# Fitting a minibinder to a Bacteroidota glutaredoxin

A loop phenylalanine, flanked by an arginine and a serine, distinguished the binding site on this target, a glutaredoxin from Bacteroidota. Against it lay a helical minibinder of 65 residues. All structures and mutational effects described here were computed, not measured.

Target sequence: MRTTENEILVYYNPEQNTARQVLAYARSLVSHVHEVEYHKTRFSTTIWRHILDMLGEPDPKSLLNKAHPFYREHLKGRDFNREDILNIIIRNPDIIRAPIAIRGKRAVFCENPTDILRLGAVAA

Starting binder: MSRIIDRIYRLARRVSREISADPSISRDEAFLRLQDELIEEDPDGDITFRDIFRLKRLFEEVFNQ

A model of the two together, with the target as the first chain:
């Protein structure tokens, strides 16, 4: 899974405070930005495994907002395998704690809007 | 590219027929299945996110017929 180097994909919830800033930074880096809202497009577990690899995050629990009521009520203190967590993410994407940006085969978890600028660093 | 496009179209039509035959299958679940089927036959990793969005667009077009 990838984009071209002239494209950034931003996977996000438009209700997040940081969403506008992440998208604005993405538009400054490339000519084409895929603005993909969590609720309008869901990715399969196979695609999520690729996303985790690009993020360098082997444990999908690392993506979750542990303060979210859904996490606290249903996930906290329980043992779920990797596939269970991915299926939960797919069906409940609001528990993802920050936008995810993808360029080429690189991805960043944009906890701060400026984190996306790491995709601007060209290995040349 | 036309080879990937032909695969996308055939997958979208087949799954659309399966949903028509079994209304318990949700549109969202069918699209997740389509993504996996498209990627499963791509050992070289040539499938891009743009191909996934094209799959979605064609699936929605076929599904609404």
């Amino acid at each position: 899974m990838r984009t071209t180097e002239n494209e950034i994909l931003v996977y996000y919830n438009p209700e997040q405070n940081t969403a506008r800033q992440v998208l604005a930074y993405a538009r400054s880096l490339v000519s084409h930005v895929h603005e993909v809202e969590y609720h309008k497009t869901r990715f399969s577990t196979t695609i999520w495994r690729h996303i985790l690899d690009m993020l360098g995050e082997p444990d999908p629990k690392s993506l979750l907002n542990k303060a979210h009521p859904f996490y606290r009520e249903h996930l906290k203190g329980r043992d779920f395998n990797r596939e269970d967590i991915l299926n939960i993410i797919i069906r409940n994407p609001d528990i993802i704690r920050a936008p995810i940006a993808i360029r080429g085969k690189r991805a960043v978890f944009c906890e701060n809007p400026t984190d996306i600028l790491r995709l601007g660093a060209v290995a040349a | 590219m036309s080879r990937i496009i032909d695969r996308i179209y055939r997958l979208a039509r087949r799954v659309s027929r399966e949903i028509s035959a079994d209304p318990s299958i949700s549109r969202d679940e069918a699209f997740l299945r389509l993504q996996d089927e498209l990627i499963e036959e791509d050992p070289d990793g040539d499938i891009t996110f743009r191909d996934i969005f094209r799959l979605k667009r064609l699936f929605e077009e076929v599904f609404n017929q």

The binder's second helix set Leu32, Gln35, Asp36 and Ile39 along the target segment from Arg42 to Ile47. Its third helix placed Phe49 among target Leu9, Phe43 and other nonpolar residues, with Arg50, Phe53 and Lys56 making contacts nearby. Each design was made from, and compared with, the best design so far.

## p.Ile39Phe and p.Phe53Tyr

Given p.Ile39Phe and p.Phe53Tyr, the binder was predicted to bind about as well as before. The ring at position 39 touched target Met1, Thr46 and Ile47, just as isoleucine had. Binder Tyr53 kept target Leu9 and His34 but lost Val36 and Phe43, while packing elsewhere showed both gains and losses. The starting design was retained.

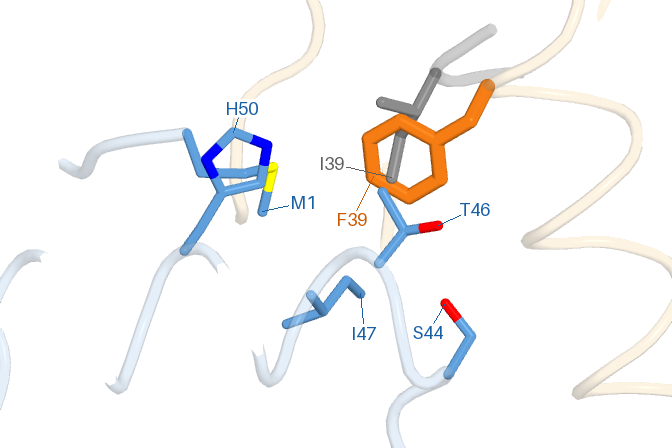
Binder p.Ile39Phe near target Met1, Thr46 and Ile47, with the old side chain gray, the new one orange and target residues blue. Each close-up shows one of several predicted models, with close polar atoms joined by dashes; the text goes by what most predictions agree on, which may be fewer bonds.

## p.Leu32Phe, p.Phe49Ser and p.Phe53Ala

Modelled with the target, the p.Leu32Phe, p.Phe49Ser and p.Phe53Ala variant seemed a weaker binder and was dropped. Binder Phe32 preserved leucine's contacts. Ser49, however, exchanged an extensive hydrophobic fit for contact with target Leu9 and a hydrogen bond to His34, and binder Ala53 made no lasting contact. Removing so much nonpolar surface from the third helix was the likeliest cause.

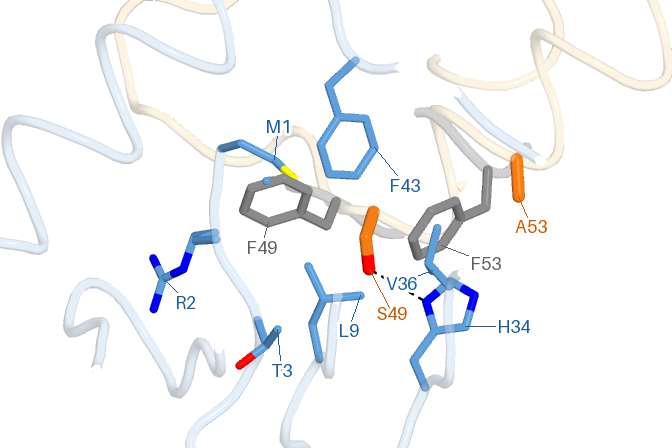
Binder p.Phe49Ser and p.Phe53Ala near target Arg2, Leu9, His34, Val36 and Phe43.

## p.Ile39Leu and p.Phe53Leu

For p.Ile39Leu with p.Phe53Leu, the prediction flagged an affinity gain. Binder Leu39 kept target Thr46 and Ile47 but released Met1, and binder Leu53 kept only target His34 and Val36. Meanwhile, binder Phe49, Ile52 and Lys56 gained packing against target Thr3, Phe43 and Thr41, respectively. The leucines may have let their neighbours settle closer, although neither was tested alone. Both were carried forward.

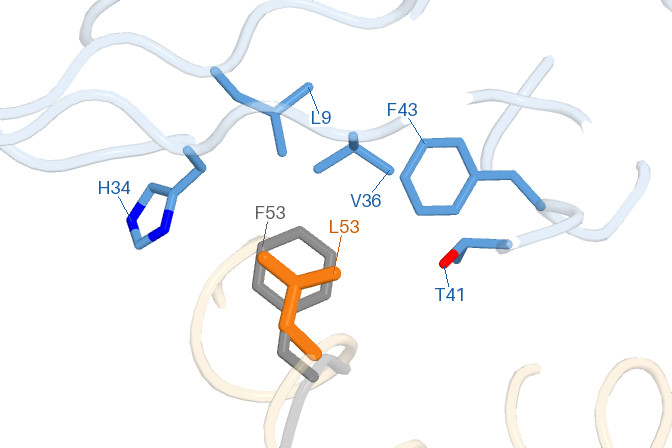
Binder p.Phe53Leu near target Leu9, His34, Val36 and Phe43.

## p.Phe49Asn and p.Arg50Tyr

With p.Phe49Asn and p.Arg50Tyr, predicted binding deteriorated sharply against the best design so far. Binder Phe49 had filled the hydrophobic pocket, and Arg50 had formed a salt bridge with target Glu7. A small amide and a neutral ring were probably poor substitutes, but the new binder could not be placed reliably, so its contacts remained unknown. It was discarded.

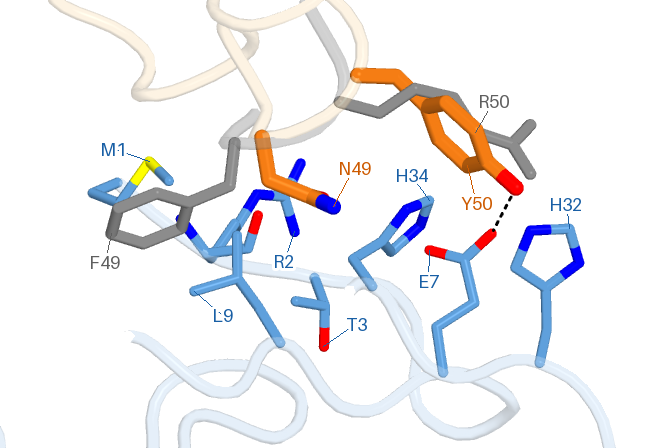
Binder p.Phe49Asn and p.Arg50Tyr with target Arg2, Glu7, Leu9 and His34.

## p.Leu32Trp, p.Gln35Asn and p.Leu39Tyr

Once p.Leu32Trp, p.Gln35Asn and p.Leu39Tyr were introduced, binding was expected to weaken greatly. Binder Asn35, one methylene shorter than glutamine, lost the hydrogen bonds to the backbone of target Arg42 and Ser44. Binder Trp32 bonded to that Arg42 backbone but left target Phe43, while binder Tyr39 traded target Ile47 for Met1 and His50. A shortened amide between two bulky rings plausibly spoiled the helix's fit. None was kept.

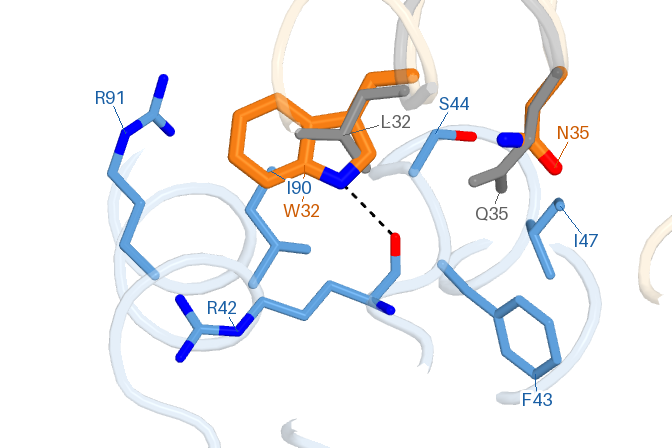
Binder p.Leu32Trp and p.Gln35Asn near target Arg42, Phe43, Ser44 and Ile90.

## p.Asp36Thr and p.Arg50Phe

Given p.Asp36Thr and p.Arg50Phe, the binder was predicted to bind less well. Binder Asp36 had hydrogen-bonded to target Ser44 and Thr46, whose hydroxyls suit a carboxylate; threonine only grazed them. Binder Phe50 lay against target His34 but could not replace the salt bridge to Glu7. Either polar loss could have mattered, and the pair was rejected.

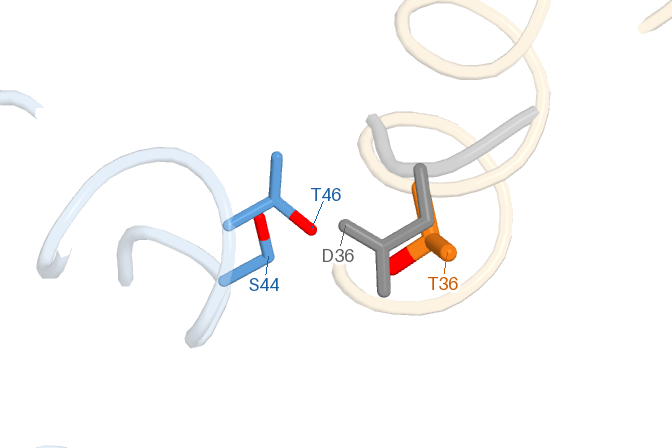
Binder p.Asp36Thr beside target Ser44 and Thr46.

## p.Ile47Met and p.Thr48Glu

The p.Ile47Met and p.Thr48Glu variant seemed no different as a binder when modelled in the complex. In the binder's loop, Met47 turned a marginal contact into packing on target Met1 and a main-chain hydrogen bond with Arg2. Binder Glu48 lost threonine's contact with target Arg2 and brought a negative charge near Glu7. These effects may have cancelled, and neither mutation was adopted.

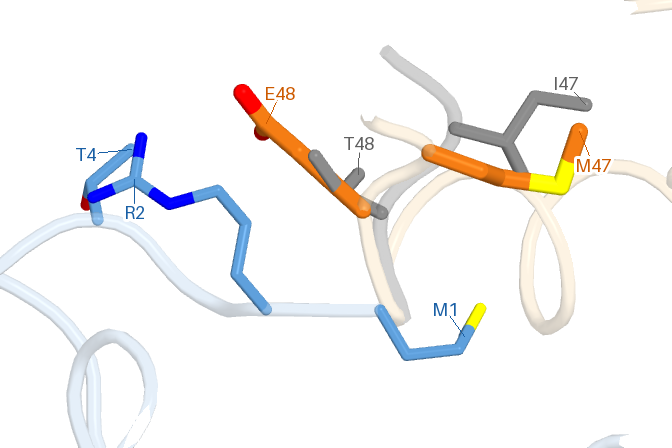
Binder p.Ile47Met and p.Thr48Glu near target Met1, Arg2 and Thr4.

## p.Leu32Met and p.Lys56Arg

For p.Leu32Met with p.Lys56Arg, the prediction signalled little change in affinity. Flexible, nonpolar Met32 reproduced leucine's contacts with target Arg42, Phe43, Ser44 and Ile90. Binder Arg56 held target Thr41 but lost the bond to the Lys40 backbone, while binder Phe31 gained contact with Thr41 of the target. The pair was not taken further.

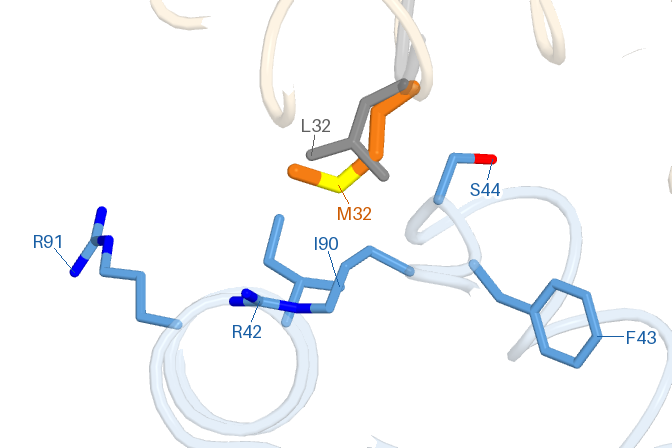
Binder p.Leu32Met near target Arg42, Phe43, Ser44 and Ile90.

## p.Leu32Ile, p.Arg50Lys and p.Lys56Arg

With p.Leu32Ile, p.Arg50Lys and p.Lys56Arg, computed binding held steady, and the best design so far stood. Binder Lys50 preserved the salt bridge to target Glu7, suggesting that either cation could serve. Binder Ile32 lost target Phe43, and binder Arg56 again missed the target's Lys40 backbone. New contacts, including a salt bridge from binder Asp28 to target Arg42, may have compensated.

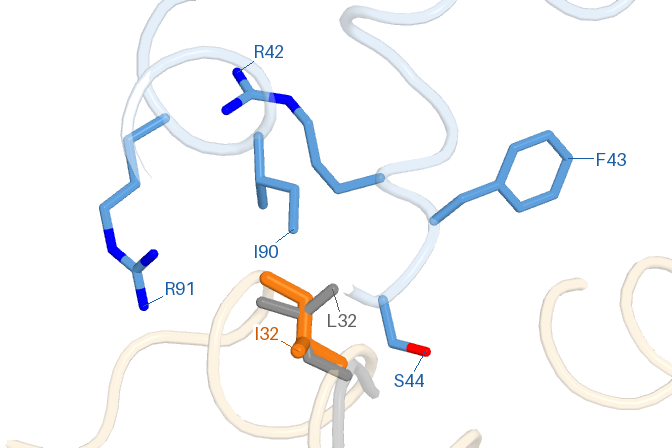
Binder p.Leu32Ile near target Arg42, Phe43, Ser44 and Ile90.

## p.Leu32Asp and p.Gln35Glu

Introducing p.Leu32Asp and p.Gln35Glu was expected to weaken binding. Binder Asp32 paired with target Arg42 but gave up Phe43 and Ile90. Binder Glu35 still bonded to target Ser44 but no longer to the Arg42 backbone, consistent with a carboxylate lacking glutamine's hydrogen-bond donor. Added charge pairing apparently did not repay these losses, and the design was set aside.

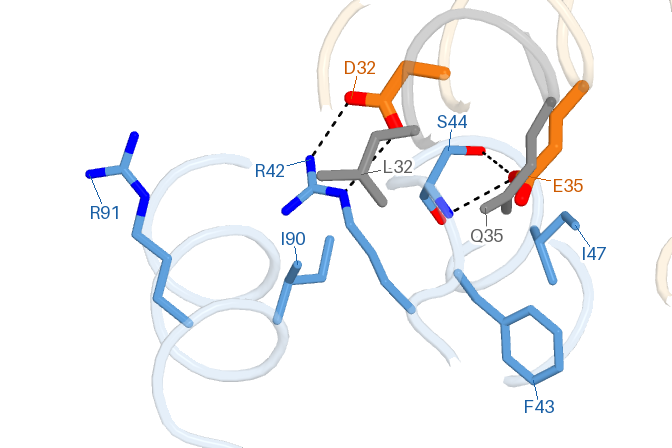
Binder p.Leu32Asp and p.Gln35Glu near target Arg42, Phe43, Ser44 and Ile90.

## p.Leu39Phe, p.Phe49Tyr and p.Leu53Ile

Given p.Leu39Phe, p.Phe49Tyr and p.Leu53Ile, the binder was predicted to bind more weakly. Binder Tyr49 kept its main-chain bond to target Arg2 but left Ile47, Ile51, Met54 and Ile102 for His34 and Val36, perhaps because its hydroxyl was costly to bury. Binder Ile53 lost leucine's hold on those last two residues, and binder Phe39 traded target Thr46 for Met1. The effects could not be separated, and all were dropped.

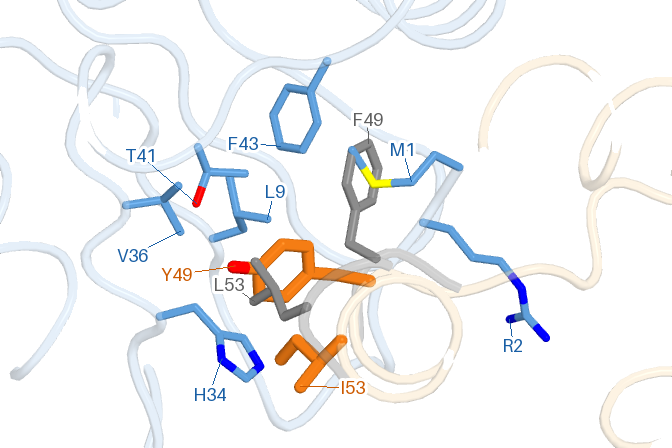
Binder p.Phe49Tyr and p.Leu53Ile near target Leu9, His34, Val36 and Phe43.

## p.Val15Ala, p.Ile47Val and p.Lys56Gln

In the modelled complex, the p.Val15Ala, p.Ile47Val and p.Lys56Gln variant seemed a stronger binder and became the best design so far. Binder Gln56 reproduced lysine's hydrogen bonds to target Thr41 and the Lys40 backbone, so these needed no positive charge. Binder position 15 stayed off the interface, and position 47 stayed marginal. The only new contact, between binder Arg50 and target His34, did not clearly explain the gain.

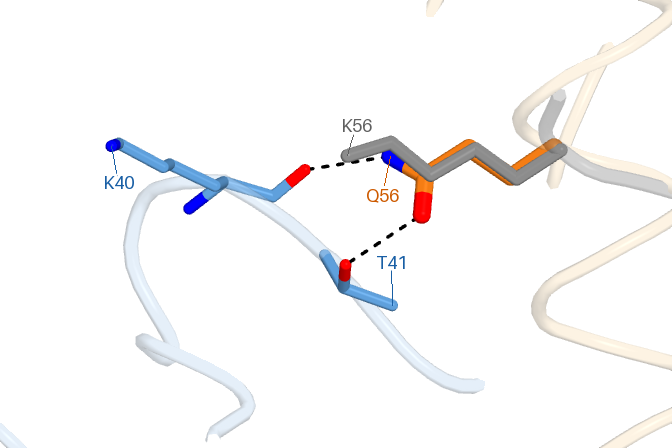
Binder p.Lys56Gln beside target Lys40 and Thr41.

## p.Asp28Leu and p.Glu29Asp

For p.Asp28Leu with p.Glu29Asp, the prediction indicated essentially unchanged affinity. Binder Leu28 reached target Arg42, where aspartate had made no persistent contact, and binder Asp29 maintained the salt bridge to target Arg91. Packing against a flexible, charged side chain may have been worth little. The pair was not retained.

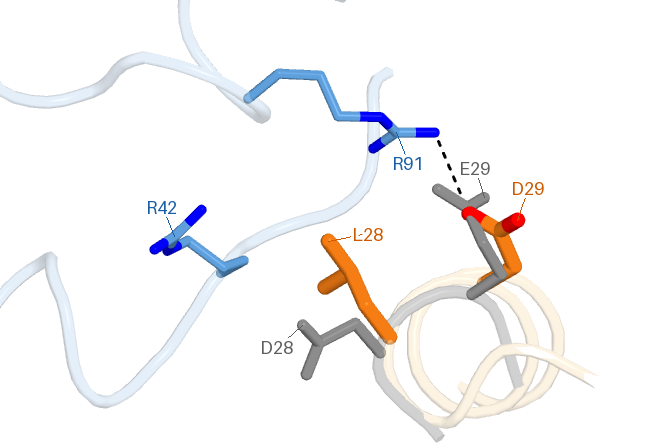
Binder p.Asp28Leu and p.Glu29Asp near target Arg42 and Arg91.

## p.Glu29Asp and p.Leu58Ile

With p.Glu29Asp and p.Leu58Ile, predicted binding improved over the best design so far. This time binder Asp29 lost the salt bridge to target Arg91, and position 58 had no stable contact before or after. The contacts did not account for the improvement, though they suggested that this salt bridge was dispensable. Both mutations were carried forward.

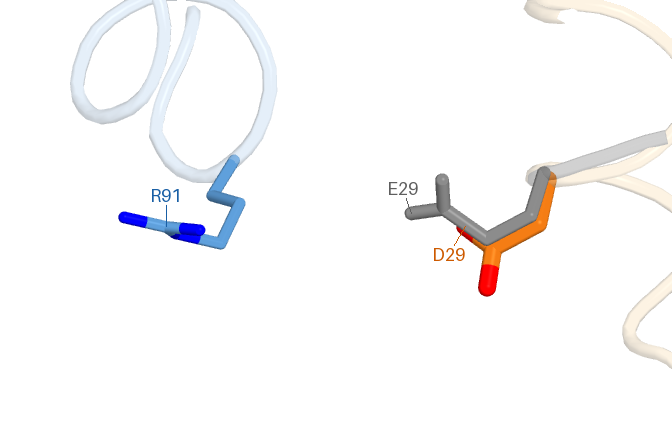
Binder p.Glu29Asp with target Arg91.

## p.Glu60Asn and p.Gln65Ala

After p.Glu60Asn and p.Gln65Ala were introduced, binding was expected to stay about the same. Binder position 60, in the third helix, and position 65, at the chain's end, engaged the target in neither form, which fitted the neutral result. Neither mutation was kept.

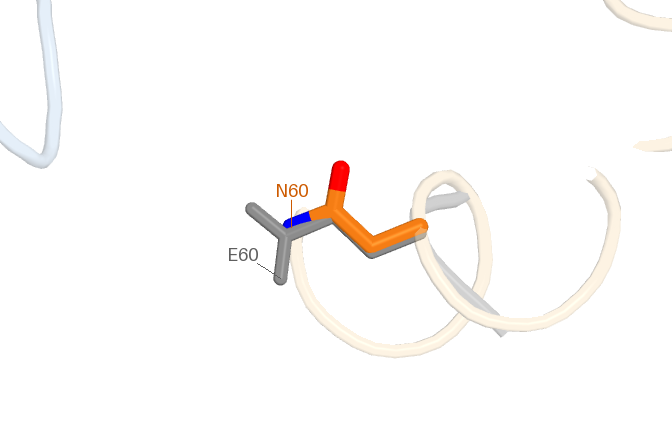
Binder p.Glu60Asn, with no target residue near enough to be shown.

## p.Ser16Thr, p.Asp28Leu and p.Phe31Trp

Given p.Ser16Thr, p.Asp28Leu and p.Phe31Trp, the binder was predicted to bind no differently. Binder Phe31 had only brushed target Thr41 and Arg42, whereas tryptophan, whose ring carries a donor, hydrogen-bonded to the Arg42 backbone. Binder Leu28 leaned on the same arginine, and position 16 remained out of contact. The design was not adopted.

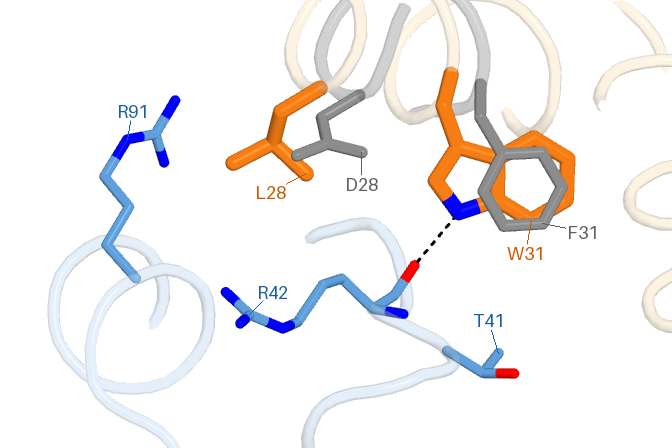
Binder p.Asp28Leu and p.Phe31Trp near target Thr41, Arg42 and Arg91.

## p.Asp28Leu and p.Phe31Trp

Modelled with the target, the variant carrying only p.Asp28Leu and p.Phe31Trp also seemed unchanged as a binder. The same packing and hydrogen bond to target Arg42 appeared, making it unlikely that p.Ser16Thr had masked a benefit. These peripheral contacts may simply have replaced interactions with water. The best design so far remained in place.

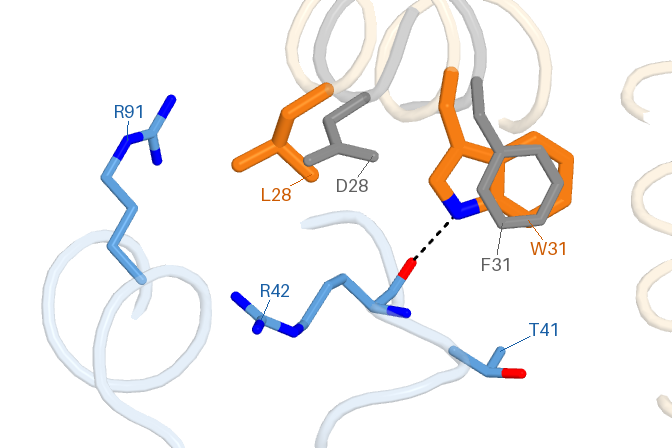
Target Thr41, Arg42 and Arg91 alongside binder p.Asp28Leu and p.Phe31Trp.

## p.Asp28Leu and p.Asp46Glu

For p.Asp28Leu with p.Asp46Glu, the prediction pointed to no real shift in affinity. Binder Leu28 now touched both Arg42 and Arg91 of the target, while the binder's loop position 46 still found no steady partner. Extra packing at this edge again appeared to add little, and the pair was left out.

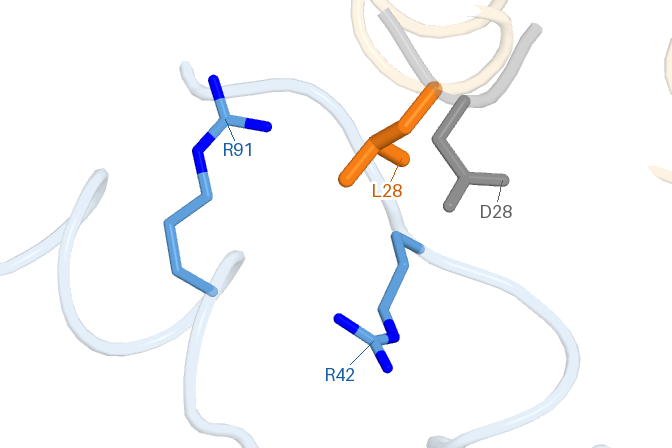
Binder p.Asp28Leu near target Arg42 and Arg91.

## What the target asked of a binder

The best design overall was the one completed by p.Glu29Asp and p.Leu58Ile. It also carried p.Val15Ala, p.Ile39Leu, p.Ile47Val, p.Phe53Leu and p.Lys56Gln. Its interface was modelled with confidence, and its predicted binding was far better than that of the starting design.

Final binder: MSRIIDRIYRLARRASREISADPSISRDDAFLRLQDELLEEDPDGDVTFRDILRLQRIFEEVFNQ

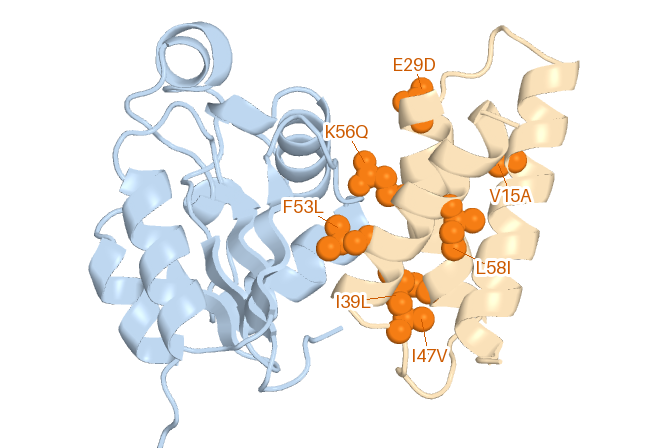
The final complex, with the target pale blue, the binder pale orange and side chains that differ from the start as orange spheres.

On the binder's third helix, the predictions favored Phe49 in the pocket lined by target Leu9, Phe43, Ile47, Ile51, Met54 and Ile102, with its backbone bonded to target Arg2. Around it they favored a cation at position 50 for target Glu7, aliphatic packing from binder Ile52 and Leu53, and a hydrogen-bond donor such as glutamine at position 56 for target Lys40 and Thr41.

On the second helix, they favored medium-sized nonpolar side chains at positions 32 and 39, glutamine at 35 to reach the target's loop backbone, and aspartate at 36 for target Ser44 and Thr46.

They disfavored designs with serine, asparagine or tyrosine at binder position 49, an aromatic at 50, tryptophan or aspartate at 32, or a replacement for Gln35 or Asp36. Because these mutations came in groups, each individual preference remained an inference. Added contacts from binder positions 28 and 31 brought no evident gain, and every predicted improvement left the phenylalanine anchor and the central hydrogen bonds intact.